An antibody Fv on bacterial thioredoxin: reading an interface variant by variant

The surface this binder covers is a mostly helical patch of thioredoxin, a small redox protein, bordered by loops and the start of a strand. Greasy side chains sit in its middle, with acidic and basic ones around them. The binder is an antibody Fv made of two chains, VH and VL. All structures and all binding effects described here are computed predictions; none has been measured.

Thioredoxin sequence: MHNVKNKAIILTNENFNHRVLENVLPVMVLFSASWSGSSDIMTPIIEQLALEFSSKLAFAKIDADKYGEISVKLGIDSVPTLLFFKNGRVVDRLTGVISKGKLGEKLKSLLEH

Starting Fv, VH and VL: VH: EVQLQQSGAELVRPGALVKLSCKASGFSFDLPKFHWVKQRPEQGLELIGWIHTDIGWTIYDPKFQDKASITADTSSNTAYLQLSSLTSEDTAVYYCARGGPGGMKYWGQGTTLTVSS VL: DIKMTQSPSSMSASLGESVTITCKASRDIDDGLSWYQQKPWKSPKTLIYYADNLMDGVPSRFSGSGSGQDYSLTISSLESDDTATYYCLQHYLTPATFGSGTKLELK

Predicted complex (target, then binder):
Amino acid sequence: MHNVKNKAIILTNENFNHRVLENVLPVMVLFSASWSGSSDIMTPIIEQLALEFSSKLAFAKIDADKYGEISVKLGIDSVPTLLFFKNGRVVDRLTGVISKGKLGEKLKSLLEH
Amino acid sequence: EVQLQQSGAELVRPGALVKLSCKASGFSFDLPKFHWVKQRPEQGLELIGWIHTDIGWTIYDPKFQDKASITADTSSNTAYLQLSSLTSEDTAVYYCARGGPGGMKYWGQGTTLTVSS
Amino acid sequence: DIKMTQSPSSMSASLGESVTITCKASRDIDDGLSWYQQKPWKSPKTLIYYADNLMDGVPSRFSGSGSGQDYSLTISSLESDDTATYYCLQHYLTPATFGSGTKLELK
């Protein structure tokens, strides 16, 4: 399948529908901001997990400030925030920094169901 | 079984307003987007817009921004297309579509709208 | 907006032949393209999503290819049931855009 890469997909207003809502794979979306060091920490973590889950999960990130309309519609109050989408629906939400190990276990659990 | 059931044919006068409906059944864990598509023979298929009912997004092609209004009733799993200031150019078959990869695997049967003086 | 240029607008072909229909997008759409078949008086049917992924139940003689701005639908071993109009749809960038359609008739 196309877009099975070890880099997170960079989201904008224009491609959010295609890359997230219409994706056949579940998608983990990192909401970040340029002013947030803790959200910067999350980028390499999700990219490492993208390798481990490459055929089962897509990974993406979006600047929450630049795309504030999307952030408001999805209830993003802080960064970093991770949203897990399955079939275009939000099925889980995690706020704050989380370790690779803990996030990996969370993803295994979410993908089993 | 997955199904999109559209409202019946409409014959209306120019300048009128019409509201078409599309009721979904069997779509439990799919992308909750209803798409509306217009078809005149010479223009082929044209996307009017869509509504994502879970997150409240409604998107229109700019051509239809001042013509169409898309709404939904989540309790009845029904989407609506309202067309205003009708002219002969609005005479067409209108389809709704939803589900599957890309969000448009399943299509309703179409509703014929005829605008005649 | 993204403009989709679909060609040819119509074609005739014989049973057993292969045909190719093309769509060119005005900018890179990163495989966000689907192909639809519409038979006379019927609703469209999805054949292919994400450029080259065949929908369940669609015969393998249908195939999609391409990337970037240039995409193709190929129908091999044509059968009489393939008489239809074929449309591409880019759904990578909002708003999504259909191609103008290709009417295929069997001789």
């Amino acid at each position: 399948m196309h877009n099975v890469k070890n880099k997170a997909i960079i989201l904008t207003n224009e491609n959010f529908n295609h890359r997230v809502l219409e994706n056949v794979l579940p998608v983990m979306v990192l909401f970040s901001a340029s002013w947030s060091g803790s959200s910067d920490i999350m980028t390499p973590i999700i990219e490492q997990l993208a390798l481990e889950f490459s055929s089962k999960l897509a990974f993406a990130k979006i600047d929450a400030d630049k795309y504030g309309e999307i952030s408001v519609k999805l209830g993003i109050d802080s960064v970093p925030t991770l949203l897990f989408f399955k079939n275009g629906r939000v099925v889980d939400r995690l706020t704050g920094v989380i370790s690779k190990g803990k996030l990996g276990e969370k993803l295994k659990s979410l993908l089993e169901h | 079984e997955v199904q999109l059931q559209q409202s019946g044919a409409e014959l209306v006068r120019p300048g009128a307003l019409v509201k078409l409906s599309c009721k979904a059944s069997g779509f439990s864990f799919d992308l909750p987007k209803f798409h509306w598509v217009k078809q005149r023979p010479e223009q082929g298929l044209e996307l009017i817009g869509w509504i994502h009912t879970d997150i409240g997004w409604t998107i229109y092609d700019p051509k239809f921004q001042d013509k169409a209004s898309i709404t939904a009733d989540t309790s009845s799993n029904t989407a609506y297309l309202q067309l205003s200031s009708l002219t002969s150019e609005d005479t067409a078959v209108y389809y709704c579509a939803r589900g599957g990869p890309g969000g448009m695997k399943y299509w309703g049967q179409g509703t014929t709208l005829t605008v005649s003086s | 907006d993204i403009k989709m240029t679909q060609s040819p607008s119509s074609m005739s072909a014989s049973l057993g032949e292969s045909v190719t229909i093309t769509c060119k997008a005005s900018r890179d759409i990163d495989d966000g393209l689907s192909w639809y078949q519409q038979k006379p008086w019927k609703s469209p049917k999805t054949l292919i999503y994400y450029a080259d992924n065949l929908m369940d139940g669609v015969p393998s003689r249908f195939s999609g290819s391409g990337s970037g701005q240039d995409y193709s639908l190929t129908i091999s071993s044509l059968e009489s049931d393939d008489t239809a109009t074929y449309y591409c749809l880019q759904h990578y960038l909002t708003p999504a855009t259909f191609g103008s359609g290709t009417k295929l008739e069997l001789k």

Residues are numbered sequentially along each chain, not by an antibody scheme. On the target, one helix offers Phe16, Asn17, His18, Arg19, Leu21 and Glu22, with Glu14 just before it and Val24 just after. A second helix offers Ile70, Lys73 and Leu74, and a loop and strand add Asn87, Gly88, Arg89 and Val90. VH covers most of this, using Trp50 and Trp57 for packing and Lys33 and Asp54 for salt bridges to Glu22 and Arg89. VL sits over the first helix, near His18, Glu14 and Glu22. Each variant below is compared with the baseline, the best design so far.

The first variant is VH p.Gly102Ala. Gly102 lies in CDR-H3, where it only just reaches target Glu22. Probably, p.Gly102Ala leaves the binder with a less tight predicted hold on the target, so the baseline stays. Ala102 is still only marginally in contact with Glu22. Elsewhere, VH Leu31 loses its packing on target Leu21, and the backbone hydrogen bond of VH Phe29 moves from Asn87 to Arg89. These contacts do not clearly explain the loss.

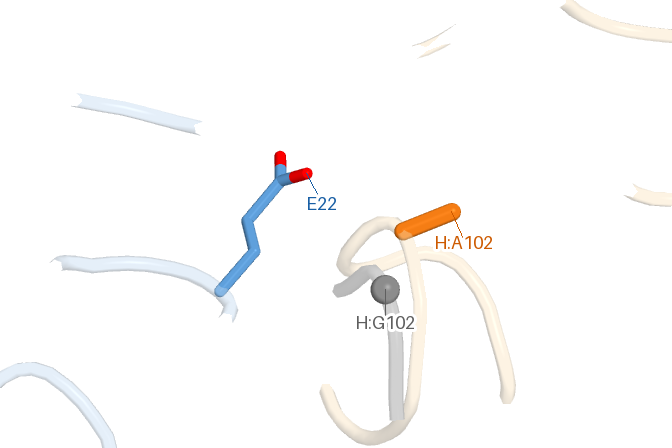
VH p.Gly102Ala near target Glu22, with the old side chain in gray, the new one in orange and the target in blue. Here and below, any dashes link polar atoms that lie close in one sampled model; some don't hold up in repeat predictions, and the text doesn't count them.

Next comes VH p.Pro32Tyr, in CDR-H1. Pro32 packs on target Arg89. The p.Pro32Tyr variant is predicted to bind much less strongly, and the baseline is kept. The model does not place this variant with confidence, so no new contacts can be read. One plausible reason is size: tyrosine is much bulkier than proline.

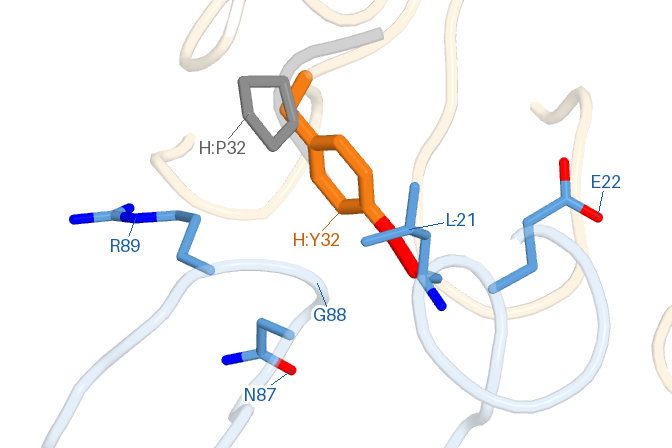
VH p.Pro32Tyr, with target Leu21, Glu22, Asn87, Gly88 and Arg89.

The next variant is VL p.His91Ser, in CDR-L3. His91 hydrogen-bonds to target Glu22. The p.His91Ser variant is expected to show stronger predicted binding than the baseline, and it becomes the new baseline. Ser91 keeps a hydrogen bond to Glu22 with a smaller side chain, which may fit this spot more easily. The shifts seen around VH Phe29 and Leu31 with p.Gly102Ala appear here too, so they are poor guides to the outcome. VH Pro32 now packs on Gly88 as well as Arg89.

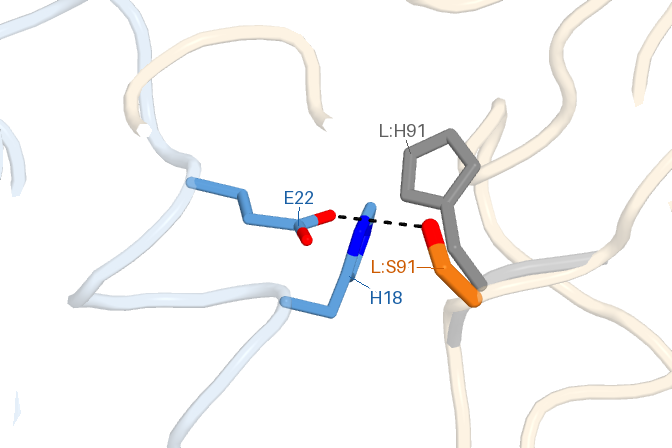
VL p.His91Ser beside target His18 and Glu22.

VH p.Gly103Ser changes the neighbor of Gly102 in CDR-H3. Gly103 makes only marginal contact with target Glu22. Probably, p.Gly103Ser leaves the binder with a less tight predicted hold on the target, and the baseline is unchanged. Ser103 has no steady contact with the target. Perhaps the loop tolerates an added side chain poorly here, since glycine is both the smallest and the most flexible residue.

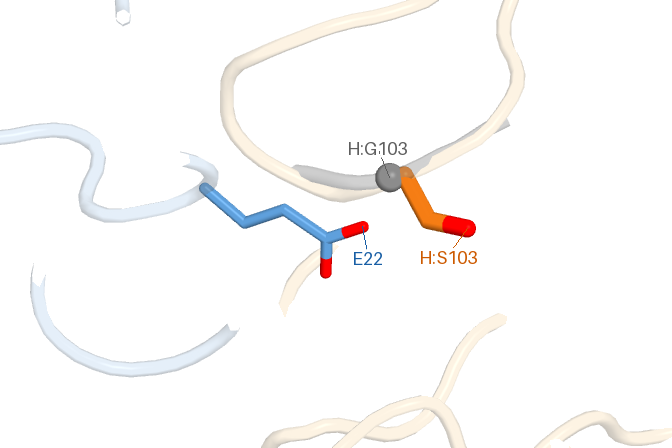
VH p.Gly103Ser near target Glu22.

VH p.Lys33Gly changes a charged residue of CDR-H1. Lys33 hydrogen-bonds to target Asn17 and forms a salt bridge with Glu22. The p.Lys33Gly variant is predicted to bind far less strongly, so the baseline stands. Its pose is too uncertain to read contacts from. The likely reason is simple: glycine has no side chain with which to replace the positive charge facing Glu22.

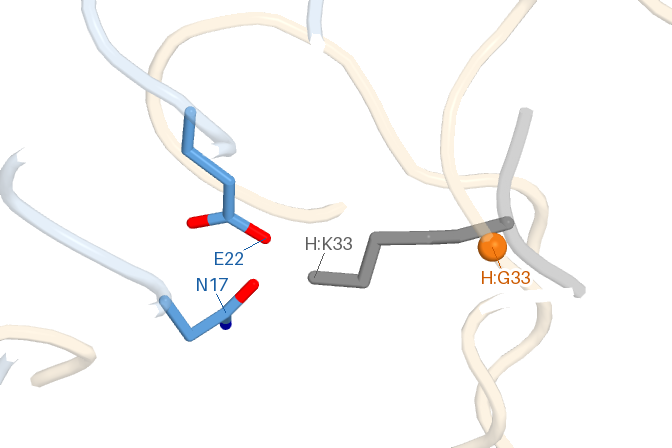
VH p.Lys33Gly, with target Asn17 and Glu22.

Two CDR-H2 mutations come together in VH p.Trp50Gln + p.Trp57Val. Trp50 packs on target Asn17 and Leu21, while Trp57 packs on Phe16, Leu21, Ile70 and Lys73. The double variant is expected to show much weaker predicted binding than the baseline, which remains in place. Again the model gives no trustworthy pose. Both replacements are smaller and lack an aromatic ring, so lost packing is a reasonable guess, but the pair cannot show which tryptophan matters more.

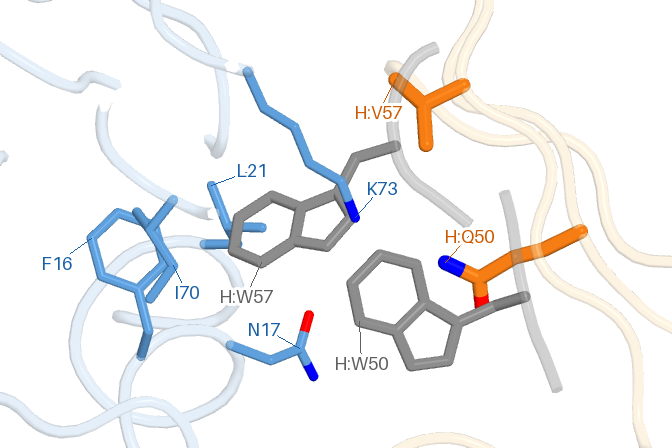
VH p.Trp50Gln + p.Trp57Val, with target Phe16, Asn17, Leu21, Ile70 and Lys73.

VH p.Pro32Phe returns to CDR-H1, where Pro32 packs on target Gly88 and Arg89. Probably, p.Pro32Phe leaves the binder with a much less tight predicted hold on the target, and the baseline holds. The modelled pose is unreliable here too. Phenylalanine is like tyrosine without the hydroxyl, so the two variants together suggest that a large aromatic ring is the problem at this position, whether or not it carries a polar group.

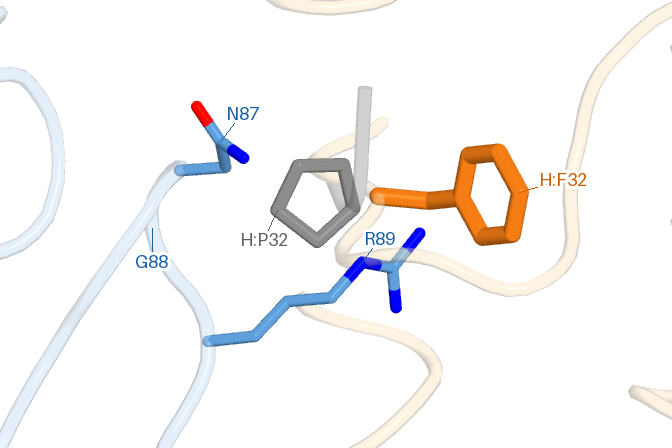
VH p.Pro32Phe laid onto the earlier design's pose, with target Asn87, Gly88 and Arg89.

The next variant is VH p.Phe29Val + p.Ile55Phe. Phe29, in CDR-H1, hydrogen-bonds to target Arg89 through its backbone. Ile55, in CDR-H2, packs on Leu74. The double variant is predicted to bind more strongly, and it becomes the baseline. Phe55 packs on both Leu74 and Val90, while Val29 stays only marginally near Arg89 and VH Asp30 loses its packing on Asn87. The larger hydrophobic surface of Phe55 may help, although the two mutations are not separated.

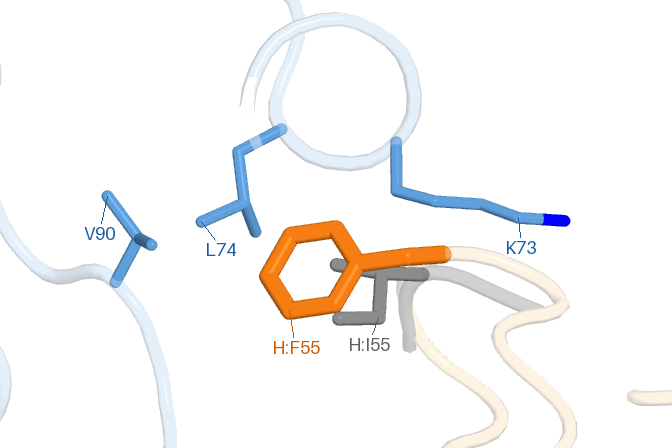
VH p.Ile55Phe, with target Lys73, Leu74 and Val90.

VH p.Trp57Gln changes one CDR-H2 tryptophan alone. Trp57 packs on target Phe16, Leu21, Ile70 and Lys73. The p.Trp57Gln variant is expected to show far weaker predicted binding than the baseline, which is retained. Gln57 makes only slight contact with Leu21 and Lys73. VL Tyr50 gains packing on Val24 and a side-chain hydrogen bond to the backbone of Asn23, apparently without making up the difference. A polar, non-aromatic side chain is probably a poor substitute over this greasy patch.

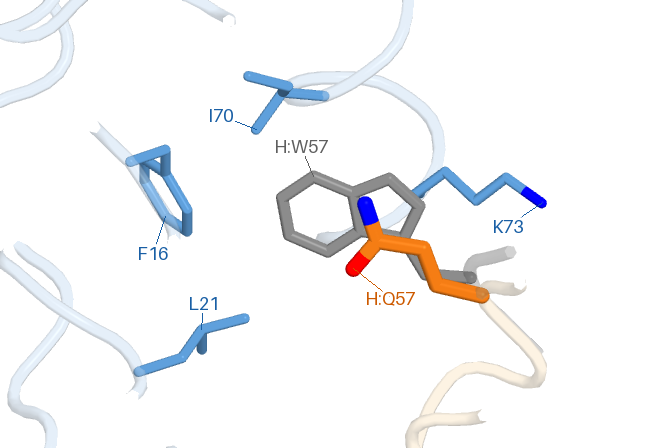
VH p.Trp57Gln, with target Phe16, Leu21, Ile70 and Lys73.

VH p.Gly100Phe + VL p.Leu93Arg pairs mutations in the two CDR3 loops. Gly100 lies marginally close to target Leu21 and Glu22, and Leu93 packs on Glu14 and Asn15. Probably, this pair leaves the binder with a much less tight predicted hold on the target, so the baseline stays. Arg93 packs on Glu14 and forms a salt bridge with it, yet Phe100 finds no steady contact. The bulk of Phe100 may be hard to place, but the pair does not settle which mutation does the damage.

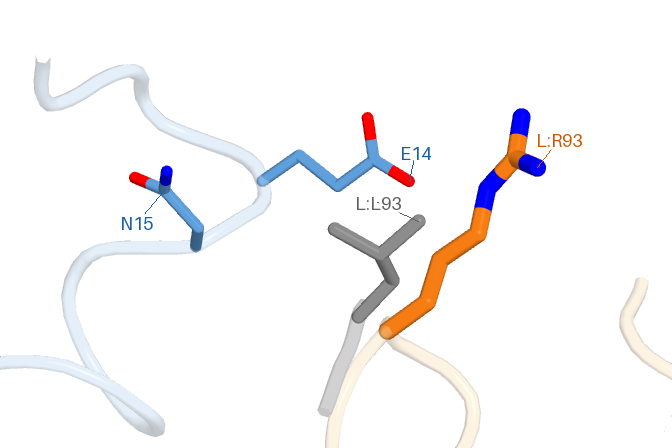
VL p.Leu93Arg beside target Glu14 and Asn15.

VH p.Val29Ile + VL p.Ser91Arg revisits two positions changed earlier. Val29 is only marginally near target Arg89, and Ser91 hydrogen-bonds to Glu22. The double variant is predicted to bind less strongly, and the baseline is kept. On paper it gains contacts: Ile29 makes a backbone hydrogen bond to Arg89, and Arg91 packs on Glu22 and forms a salt bridge with it. The contacts therefore do not explain the result, and neither mutation can be blamed alone.

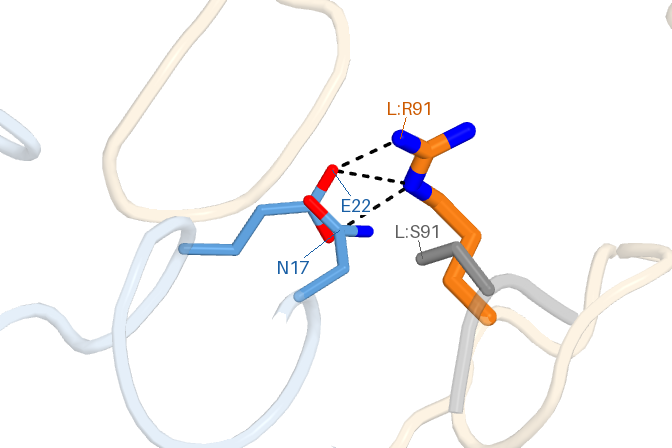
VL p.Ser91Arg, with target Asn17 and Glu22.

VH p.Gly56Asp + VL p.Asp30Gly adds an acidic residue to one chain and removes one from the other. Gly56, in CDR-H2, just reaches target Lys73. Asp30, in CDR-L1, forms a salt bridge with Arg19. The double variant is expected to show stronger predicted binding than the baseline, and it becomes the new one. Asp56 makes a backbone hydrogen bond to Lys73, and its negative charge probably suits that basic neighbor. Gly30 has no steady contact, but VL Asp31 now hydrogen-bonds to His18, and VL Tyr50 packs on Val24 and hydrogen-bonds to its backbone. VL Ser91 loses its bond to Glu22. The separate effects remain unknown.

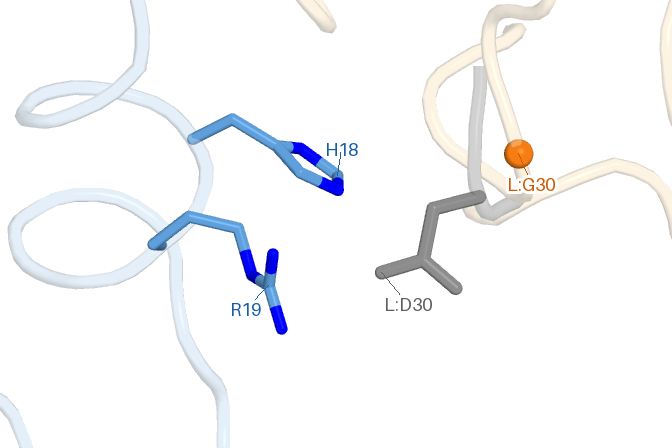
VL p.Asp30Gly, with target His18 and Arg19.

VH p.His52Asn + VL p.Leu93His again changes both chains. His52 packs on target Leu21 and hydrogen-bonds through its side chain to the backbone of Gly88, while Leu93 packs on Glu14 and Asn15. Probably, this pair leaves the binder with a far less tight predicted hold on the target, and the baseline is unchanged. No dependable pose emerges. Asparagine is smaller than histidine and may cover Leu21 less well, but the share of each mutation is unresolved.

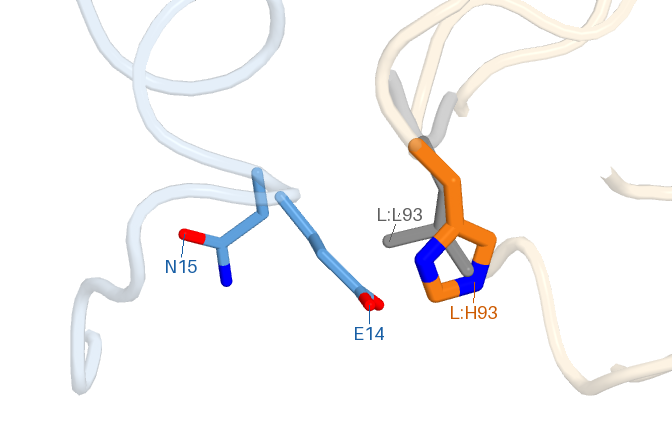
VL p.Leu93His beside target Glu14 and Asn15.

VH p.Trp50Ile changes the other CDR-H2 tryptophan alone. Trp50 packs on target Asn17 and Leu21. The p.Trp50Ile variant is predicted to bind much less strongly, so the baseline stands. Ile50 makes only slight contact with Asn17, and the backbone bond from VH Asp56 to Lys73 disappears. Small gains by VH Val29, Asp30 and Lys33 seem not to compensate. Isoleucine is hydrophobic but smaller and not aromatic, so it probably cannot cover the same area.

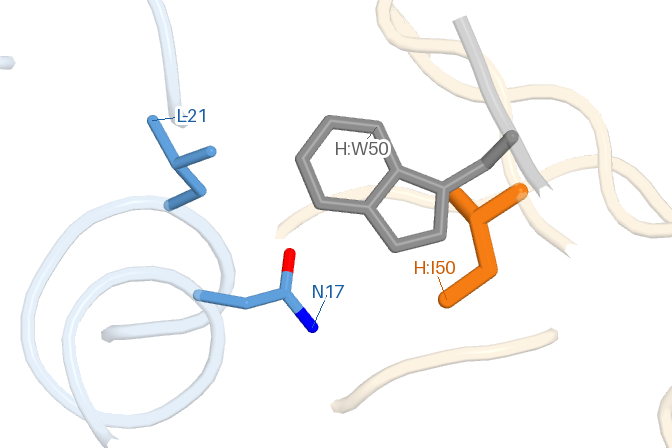
VH p.Trp50Ile, with target Asn17 and Leu21.

VL p.Asp31Tyr + p.Gly32Met enlarges two neighbors in CDR-L1. Asp31 hydrogen-bonds to target His18, and Gly32 lies marginally close to it. The double variant is expected to show much weaker predicted binding than the baseline, which is kept. Tyr31 packs on His2 and Met32 on His18, but VL Tyr50 loses its packing on His18 and VL Leu93 its packing on Asn15. The added bulk probably disturbs this side of the interface, though the pair hides which residue is responsible.

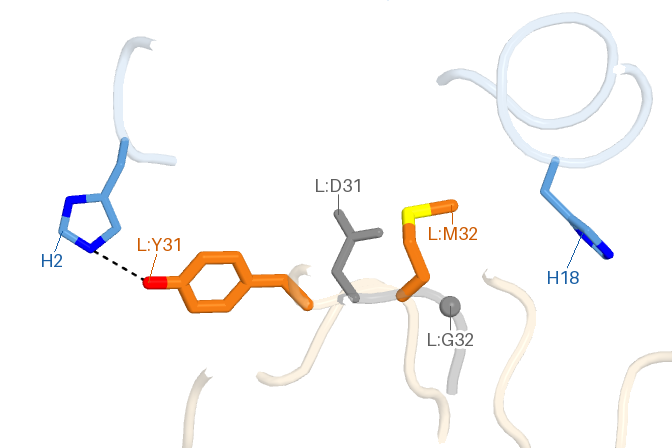
VL p.Asp31Tyr + p.Gly32Met, with target His2 and His18.

The overall best design is therefore the variant that introduced VH p.Gly56Asp + VL p.Asp30Gly, which also carries VL p.His91Ser and VH p.Phe29Val + p.Ile55Phe. Its predicted binding is far stronger than that of the starting Fv.

Best Fv, VH and VL: VH: EVQLQQSGAELVRPGALVKLSCKASGFSVDLPKFHWVKQRPEQGLELIGWIHTDFDWTIYDPKFQDKASITADTSSNTAYLQLSSLTSEDTAVYYCARGGPGGMKYWGQGTTLTVSS VL: DIKMTQSPSSMSASLGESVTITCKASRDIGDGLSWYQQKPWKSPKTLIYYADNLMDGVPSRFSGSGSGQDYSLTISSLESDDTATYYCLQSYLTPATFGSGTKLELK

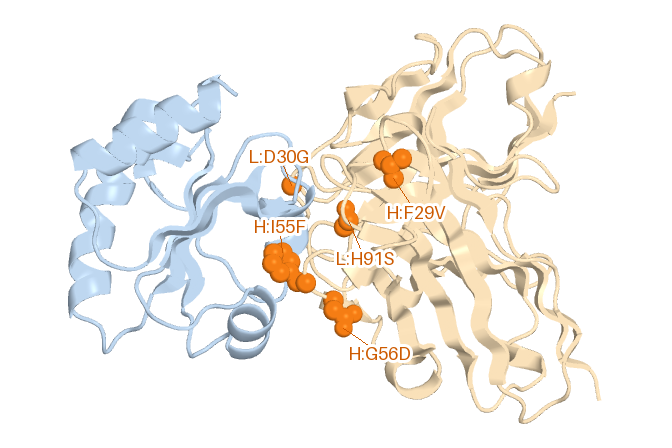
The whole complex, with thioredoxin in pale blue, the Fv in pale orange and the side chains that differ from the start as orange spheres.

What the predictions favor for this target is a VH that supplies broad aromatic packing over the helices. Trp57 covers Phe16, Leu21, Ile70 and Lys73, and Trp50 covers Asn17 and Leu21; replacing either one alone is predicted to cost much of the binding. Position 33 favors a lysine facing Glu22 over a glycine. Position 32 favors compact proline over large aromatic rings. Near Leu74 and Val90, a phenylalanine at position 55 looks promising, and an acidic residue at position 56 looks suitable beside Lys73, though both arrived with other mutations. Asp30 and Asp54 of VH form salt bridges with Arg89 in the best design and were never varied, so keeping them is sensible rather than proven. The glycines at 102 and 103 are best left alone.

On VL, small serine at position 91 is favored over histidine, and its hydrogen bond to Glu22 may be dispensable. Leu93, beside Glu14 and Asn15, and Asp31 and Gly32, near His18, look worth keeping, but they were changed only in pairs. The broader caution is that a new salt bridge does not guarantee a better prediction: both variants that place an arginine in CDR-L3 gain one and still rank lower. Here the predictions reward side chains that fit the surface over contacts that merely add to the list.